# Designing a minibinder against a Boletales BTB domain-containing protein

The target is a BTB domain-containing protein from Boletales.

Target sequence: MSTDVPSPETPSSFDVPPSVHAPSPFDHPKADIILRSSDNVDFRVFKLFLSLASPFFEAMFELPQPSPESSGDEVKDGLAVISVTEDSSTLNTFLRFCYPSTLAEDPNLEELTDVVKVLDAARKYSLELIEKKVGHALGSPAVLEKEPFRAFAIACHSKLENETRIAAKSTLHYSLIPPVIKELDLITGR

Starting binder: SKEKAKKVKQAAENYKNAALEAADKVVEAFEENPELTEEDIIEMWKDGREKLKDAFLEKLEEIRNQ

Structure prediction before any mutation:
Amino acid sequence: MSTDVPSPETPSSFDVPPSVHAPSPFDHPKADIILRSSDNVDFRVFKLFLSLASPFFEAMFELPQPSPESSGDEVKDGLAVISVTEDSSTLNTFLRFCYPSTLAEDPNLEELTDVVKVLDAARKYSLELIEKKVGHALGSPAVLEKEPFRAFAIACHSKLENETRIAAKSTLHYSLIPPVIKELDLITGR
Amino acid sequence: SKEKAKKVKQAAENYKNAALEAADKVVEAFEENPELTEEDIIEMWKDGREKLKDAFLEKLEEIRNQ
């Protein structure tokens, strides 16, 4: 009868759309937890990698948890589902930093908006080494060539002293070099 | 002259160090007033830098007229 009648699995019978699945490497069949992004993408991940990278997740996974069947919490495919406030792009990026580079390609952080979102996540989840890597991106040529003043403000807001000074130096380049060249030309008789 | 070129280089270094000190003051102001927005921080930095730039340009003129 399932092929000849409207299935109860028909999404039109629900007010809530089904979540979508993240691509490899966050679709592994042996994953032991699901992280659901704010835009409703399910990442199937290994607790081990999160615990090793994040004291926040290590502490969370060490707490006694009721079984998925005995709690009121959401379960999907026998796995606990934890909703996070990060969108799928941000979640993808910080998970790649948590995973060994042989299993997940390292992210390329060339856009300032992405750096800010991943930095906020790194701090929220106590990803100290990743916070340092992401903070370093604020001082990269890719970011500083596009938005040096905003990079300065963000590094300041995030209390990243070294990156604040690097961004400040980038903004000084355009205010400092032309007057020096002009005066040296005048001194040499140009 | 070589002496004037040395003075120009020293003035540029002094301006750079003063401007970086002003950047530190912007950081301190944000720490004392966390409600400041990114736009506020950018404006504070631009204002401080422009004031120091005016003093730097005046110093360069002094060196030229020596």

Every structure and binding outcome here comes from computation, and none has been measured.

## Step 1: p.Asp24Leu

Does p.Asp24Leu improve predicted complementarity with the target, compared with our template, the best binder so far? No, modelled binding worsens. Asp24, in the binder's first helix, forms a salt bridge with the target's Arg165. Leucine has no charge to offer that arginine, and the mutant cannot be placed reliably on the target.

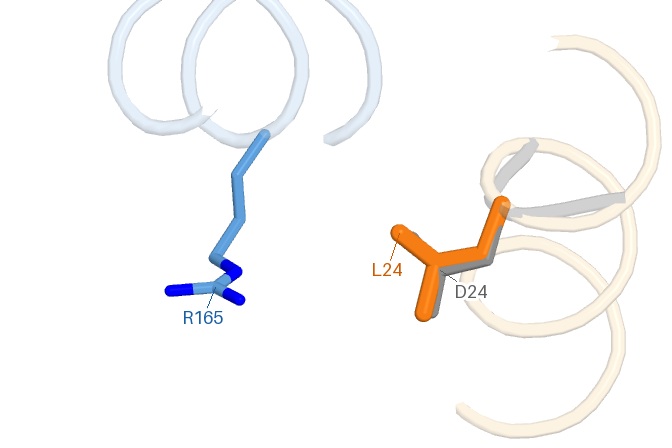
The p.Asp24Leu site and target Arg165, with the old side chain gray, the new one orange and target residues blue. In every panel, a dashed line is a polar contact in that particular model; only those that persist from model to model count as bonds in the text.

## Step 2: p.Glu38Lys

Can you say whether p.Glu38Lys raises predicted binding? It doesn't; it lowers it. Glu38, in the binder's second helix, pairs with target Arg150 and rests against Ile154. The mutant's position is uncertain, but putting a positive charge beside an arginine probably turns attraction into repulsion.

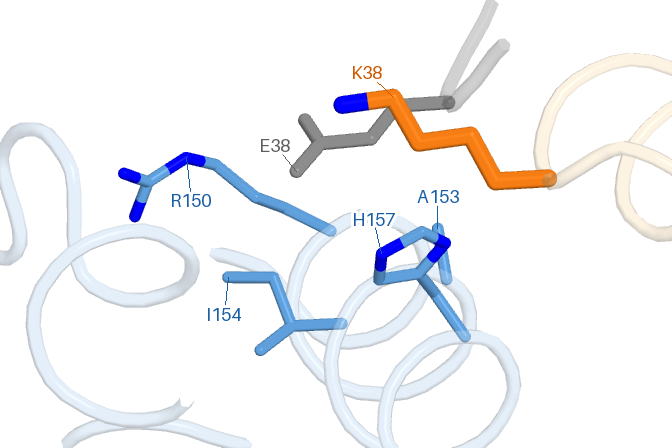
The p.Glu38Lys site with target Arg150, Ala153, Ile154 and His157.

## Step 3: p.Val8Phe + p.Ile41Val

Is p.Val8Phe + p.Ile41Val predicted to improve on the template? No, it is a step backward. The binder's Val8, in helix 1, meets target Glu183 and Leu184, while its Ile41, in helix 2, meets Phe152, Ala153 and Cys156. No dependable complex emerges. Phenylalanine might crowd one site, or valine might underfill the other; we cannot separate the two.

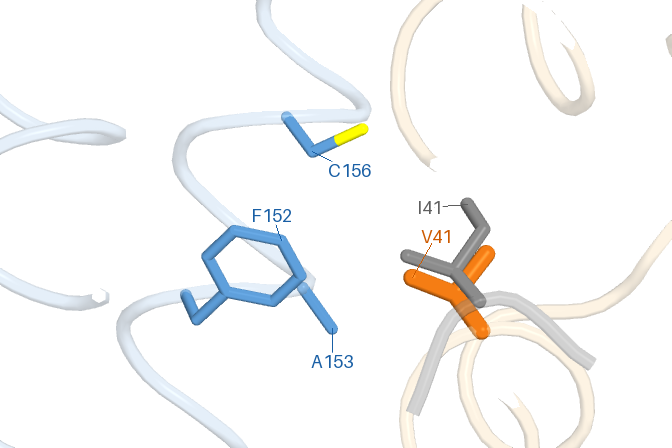
The p.Ile41Val site with target Phe152, Ala153 and Cys156.

## Step 4: p.Ala12Met

What is your call on p.Ala12Met: keep, cut or indifferent? Cut; computed binding worsens. Ala12, in the binder's first helix, only grazes target Leu176 and Val180. With methionine the docking becomes uncertain, suggesting that there is little usable room for a longer side chain.

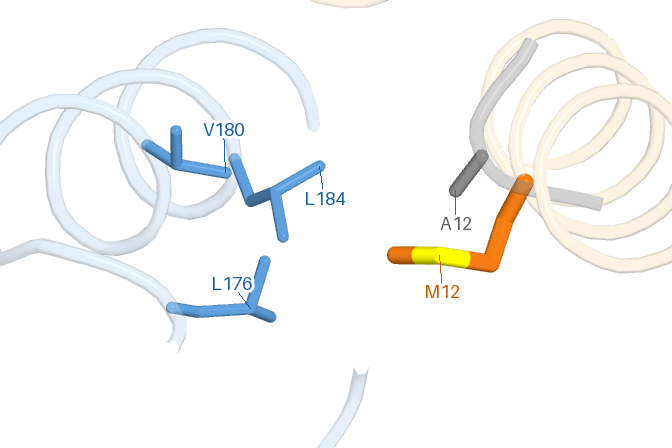
The p.Ala12Met site with target Leu176, Val180 and Leu184.

## Step 5: p.Arg64Ile

Would p.Arg64Ile strengthen the binder's grip? No, the predicted grip weakens. Near the end of helix 2, the binder's Arg64 forms a salt bridge with target Glu183 and leans on Leu186. Isoleucine is hydrophobic but lacks arginine's reach and charge, which may be why the mutant finds no convincing placement.

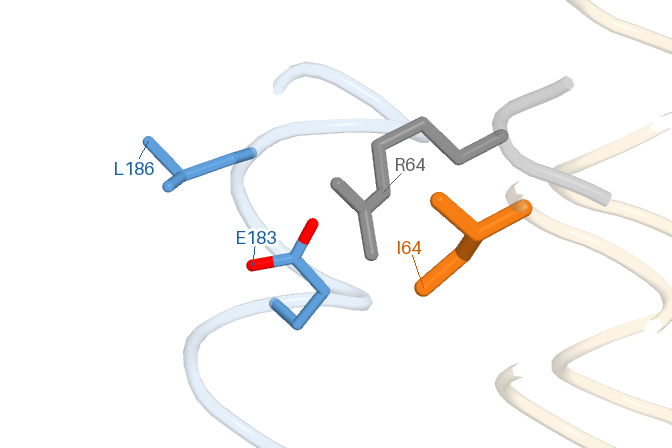
The p.Arg64Ile site with target Glu183 and Leu186.

## Step 6: p.Asp24Glu

Does p.Asp24Glu improve the fit at the interface? No, predicted binding worsens. Glutamate retains the charge that pairs the binder's Asp24 with target Arg165, yet the complex is poorly defined. Charge alone is apparently insufficient, and the extra methylene may misplace the carboxylate.

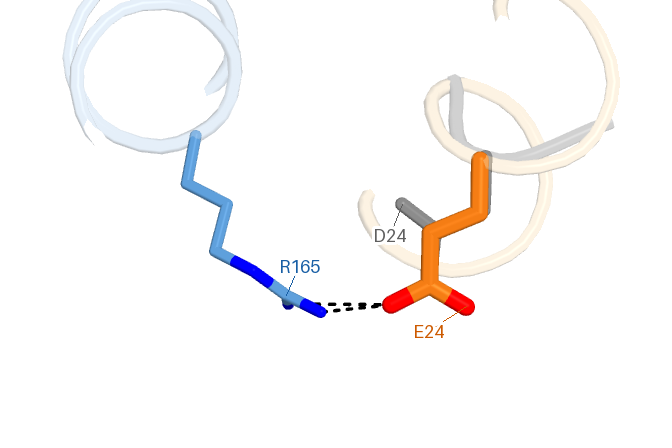
The p.Asp24Glu site with target Arg165.

## Step 7: p.Ala23Leu + p.Ile42Trp

Can you say whether p.Ala23Leu + p.Ile42Trp raises binding? It doesn't; the prediction falls. The binder's Ala23, in helix 1, touches target Phe152, and its Ile42, in helix 2, lies against Phe149, Arg150 and Ala153. Both mutations add bulk to an occupied patch, and the resulting arrangement is unreliable. Crowding is plausible, though either could be responsible.

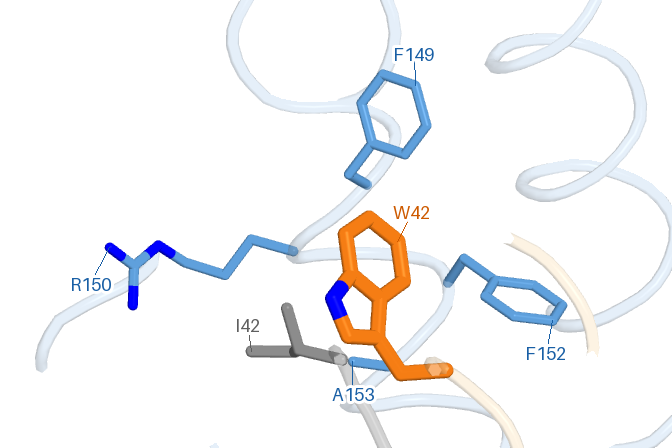
The p.Ile42Trp site with target Phe149, Arg150, Phe152 and Ala153.

## Step 8: p.Asp24Gln

Would you expect p.Asp24Gln to be an improvement on the template? No, it is a predicted step backward. Glutamine could hydrogen-bond to target Arg165 but cannot replace the salt bridge, and again the binder has no settled position. Taken with leucine and glutamate, this suggests that the template favors aspartate's combination of short reach and negative charge.

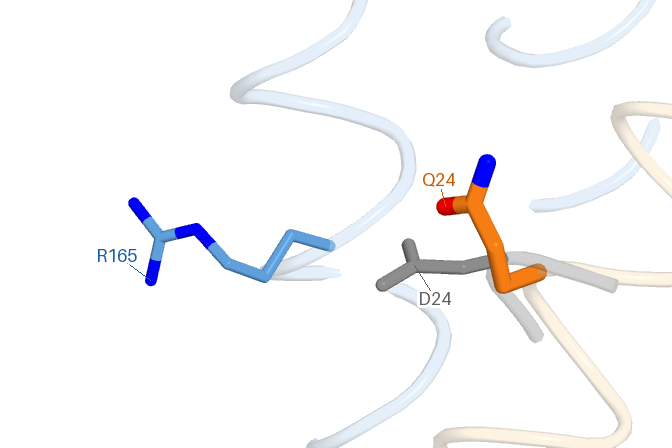
The p.Asp24Gln site with target Arg165.

## Step 9: p.Phe30Ser

Should we keep p.Phe30Ser, cut it or be indifferent? Keep; predicted binding improves greatly, and this becomes the template. Phe30, in the binder's first helix, lies against target Cys156 and His157, which serine only brushes. Elsewhere, binder Arg49 gains contact with target Thr171, while binder Trp45 loses Leu172.

These contacts do not readily explain so large a gain. Perhaps the ring was an obstacle, and a small polar residue lets the helices settle better.

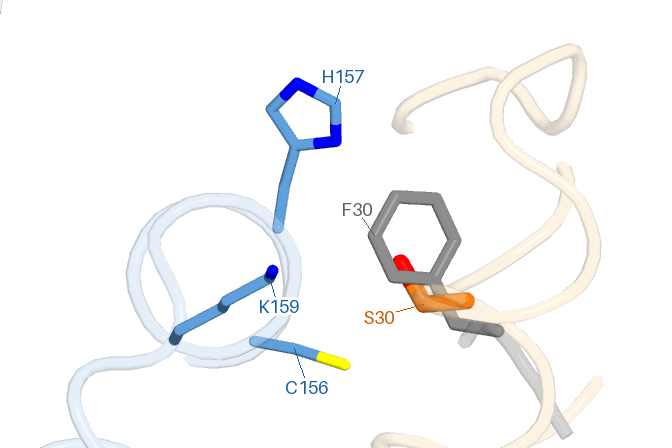
The p.Phe30Ser site with target Cys156, His157 and Lys159.

## Step 10: p.Ala12Phe

Would p.Ala12Phe tighten the hold on the target? No, the modelled hold weakens sharply. Alanine skims target Leu176 and Val180, whereas phenylalanine makes no consistent target contact. Binder Lys4 also loses target Ile187, and binder Val8 loses Val180 and Glu183. As with methionine, bulk seems unwelcome here, possibly prying the start of helix 1 away.

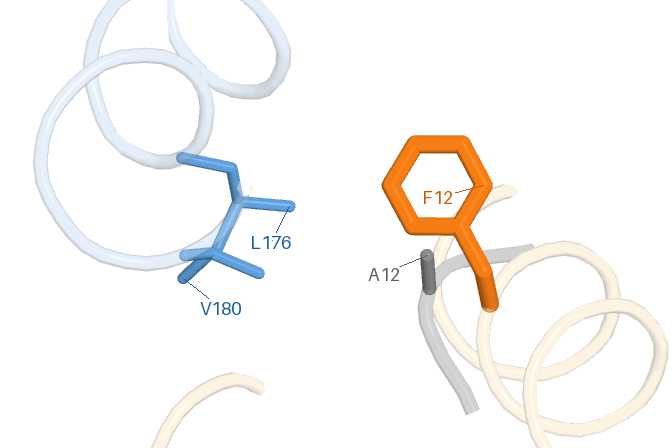
The p.Ala12Phe site with target Leu176 and Val180.

## Step 11: p.Trp45Phe

Does p.Trp45Phe improve complementarity? Yes, predicted binding improves, and we have a new template. Trp45, in the binder's second helix, sits against target Phe149, Phe152 and Ala168 and hydrogen-bonds to Thr171. Phenylalanine touches all of these without the hydrogen bond. Binder Arg49 now hydrogen-bonds to Thr171, and binder Leu20 gains contact with Ala168 and Leu172.

The smaller ring may let its neighbors approach more closely. The salt bridge from binder Asp24 to target Arg165 disappears, so it is evidently not essential in this setting.

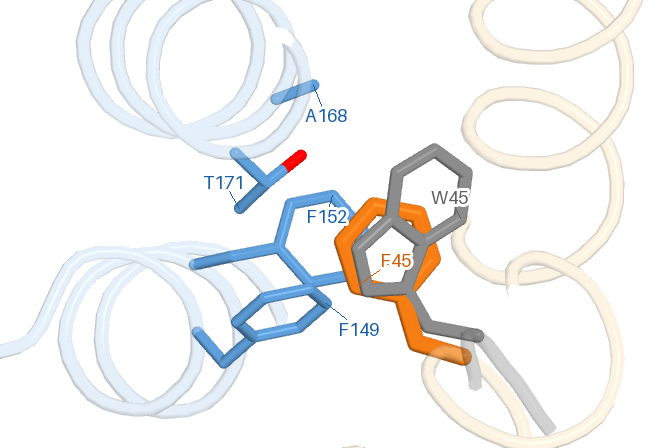
The p.Trp45Phe site with target Phe149, Phe152, Ala168 and Thr171.

## Step 12: p.Ala23Ser + p.Ile42Met

Can you say whether p.Ala23Ser + p.Ile42Met raises binding? It doesn't; the prediction is flat, and the template stays. Binder Ser23 touches target Phe152 as alanine did. Binder Met42 keeps isoleucine's contacts with Arg150 and Ala153 and adds Phe149. Binder Lys16 gains target Leu176, while binder Arg49 trades its backbone hydrogen bond and packing at Thr171 for a bond to the Ala168 backbone. Gains and losses may cancel.

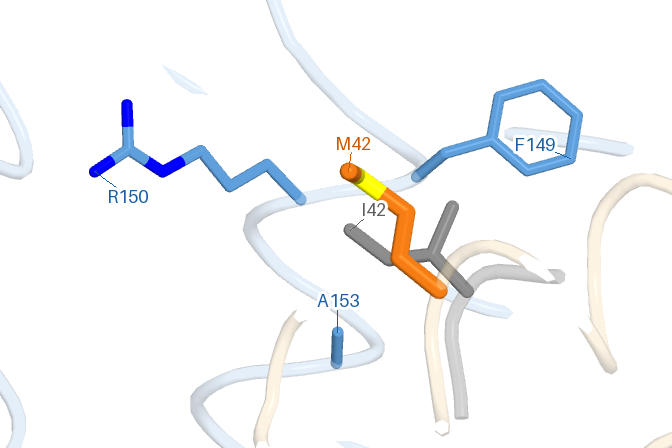
The p.Ile42Met site with target Phe149, Arg150 and Ala153.

## Step 13: p.Ile42Met + p.Leu57Tyr

Is p.Ile42Met + p.Leu57Tyr predicted to outdo the template? Yes, it is an improvement, and both mutations carry forward. The binder's flexible Met42 again adds target Phe149. Farther along helix 2, Tyr57 preserves leucine's contact with target Pro179 and adds a hydrogen bond to the Ser175 backbone, something leucine's side chain cannot do. Binder Lys16 gains target Leu176, while binder Phe56 loses Pro179.

The new bond is an appealing explanation, but neither mutation is tried alone, so the credit belongs to the pair.

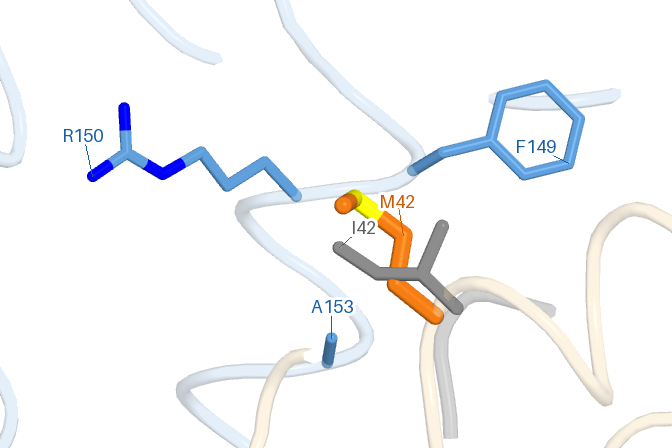
The p.Ile42Met site with target Phe149, Arg150 and Ala153.

## Step 14: p.Val26Ile

What about p.Val26Ile: keep, cut or indifferent? Indifferent; computed binding is flat, so valine stays. At this position in the binder's first helix, both residues rest on target Phe152. The extra carbon finds no new partner and seems merely tolerated.

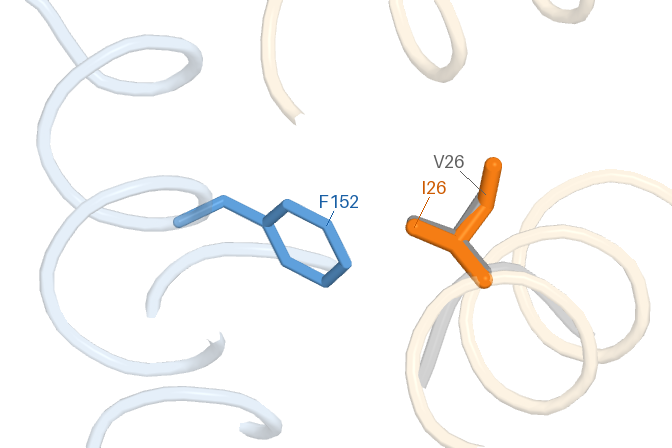
The p.Val26Ile site with target Phe152.

## Step 15: p.Ala23Pro

Would p.Ala23Pro strengthen the grip? No, it is predicted to weaken it. Proline keeps alanine's contact with target Phe152 and adds Ala168, but distant contacts shift. Binder Lys4 loses target Ile187, binder Val8 exchanges Val180 and Glu183 for Ile187, and binder Tyr15 and Phe56 pick up Val180. Proline lacks the backbone hydrogen that a helix relies on, so it may distort helix 1.

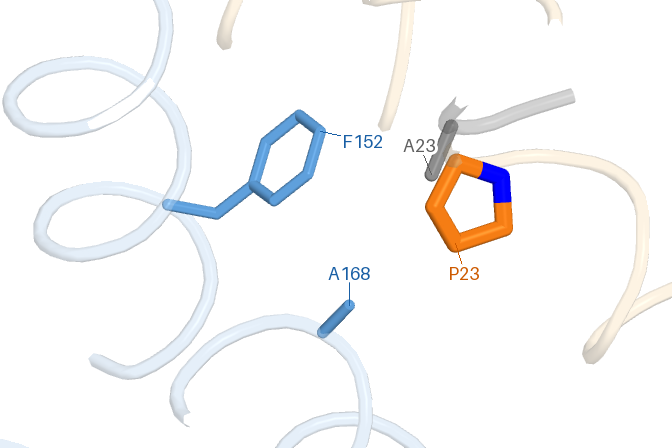
The p.Ala23Pro site with target Phe152 and Ala168.

## Step 16: p.Phe45Met

Does p.Phe45Met make a better match for the target? No, predicted binding is about unchanged, and phenylalanine remains. Methionine still meets target Phe149, Phe152 and Ala168 but loses Thr171, while binder Val27 gains Phe152. This site seems to need a hydrophobic side chain smaller than tryptophan, whether aromatic or not.

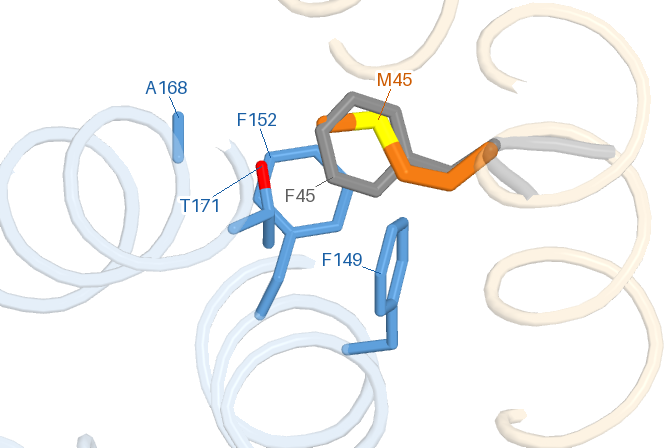
The p.Phe45Met site with target Phe149, Phe152, Ala168 and Thr171.

## Step 17: p.Leu36Met

Can you say whether p.Leu36Met raises binding? It doesn't; modelled binding is flat, and leucine stays. Position 36 lies in the loop between the binder's helices, where either residue makes only glancing contact with target His157. It is probably too peripheral for this exchange to matter.

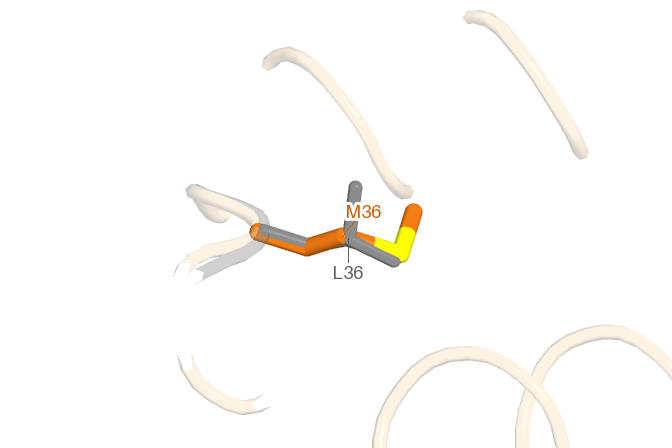
The p.Leu36Met site, with no target residue close enough to be drawn.

## The best design and what the target wants

The best design comes from step 13 and carries p.Phe30Ser + p.Ile42Met + p.Trp45Phe + p.Leu57Tyr. It is predicted to bind far better than the starting binder, with a confidently modelled interface.

Final binder: SKEKAKKVKQAAENYKNAALEAADKVVEASEENPELTEEDIMEMFKDGREKLKDAFYEKLEEIRNQ

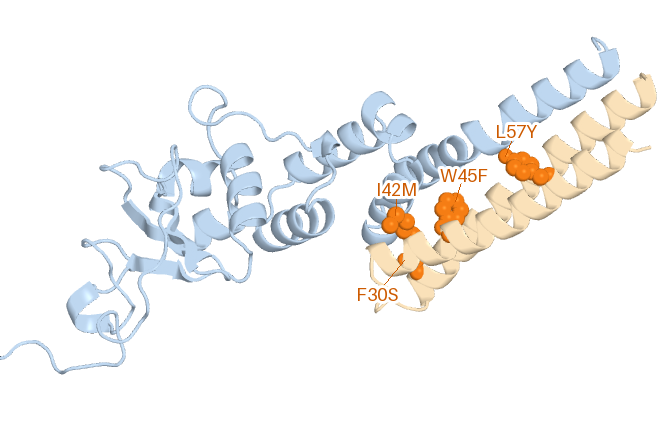
The whole final complex, with the target pale blue, the binder pale orange and side chains that differ from the start as orange spheres.

The predictions favor moderately sized hydrophobic side chains over the target's Phe149, Phe152, Ala153 and Cys156. The binder supplies Ile41, Met42, valine or isoleucine at 26, and phenylalanine or methionine at 45. Its Leu20 covers target Ala168 and Leu172, and its Val8 meets Val180 and Leu184. Small residues are favored at binder positions 12 and 30, and alanine suits 23.

Around this core, the predictions favor matched polar partners: binder Glu38 with target Arg150, Arg64 with Glu183, and Arg49 with Thr171. Binder Tyr15 and Tyr57 both hydrogen-bond to target Ser175, although Tyr57 is supported only together with Met42. Aspartate remains the preferred residue among those tried at 24, even though its salt bridge is gone.

The predictions argue against bulk at binder position 12, phenylalanine at 30, proline at 23, enlarging 23 and 42 together, reversing the charge at 38, and a short hydrophobic residue in place of Arg64.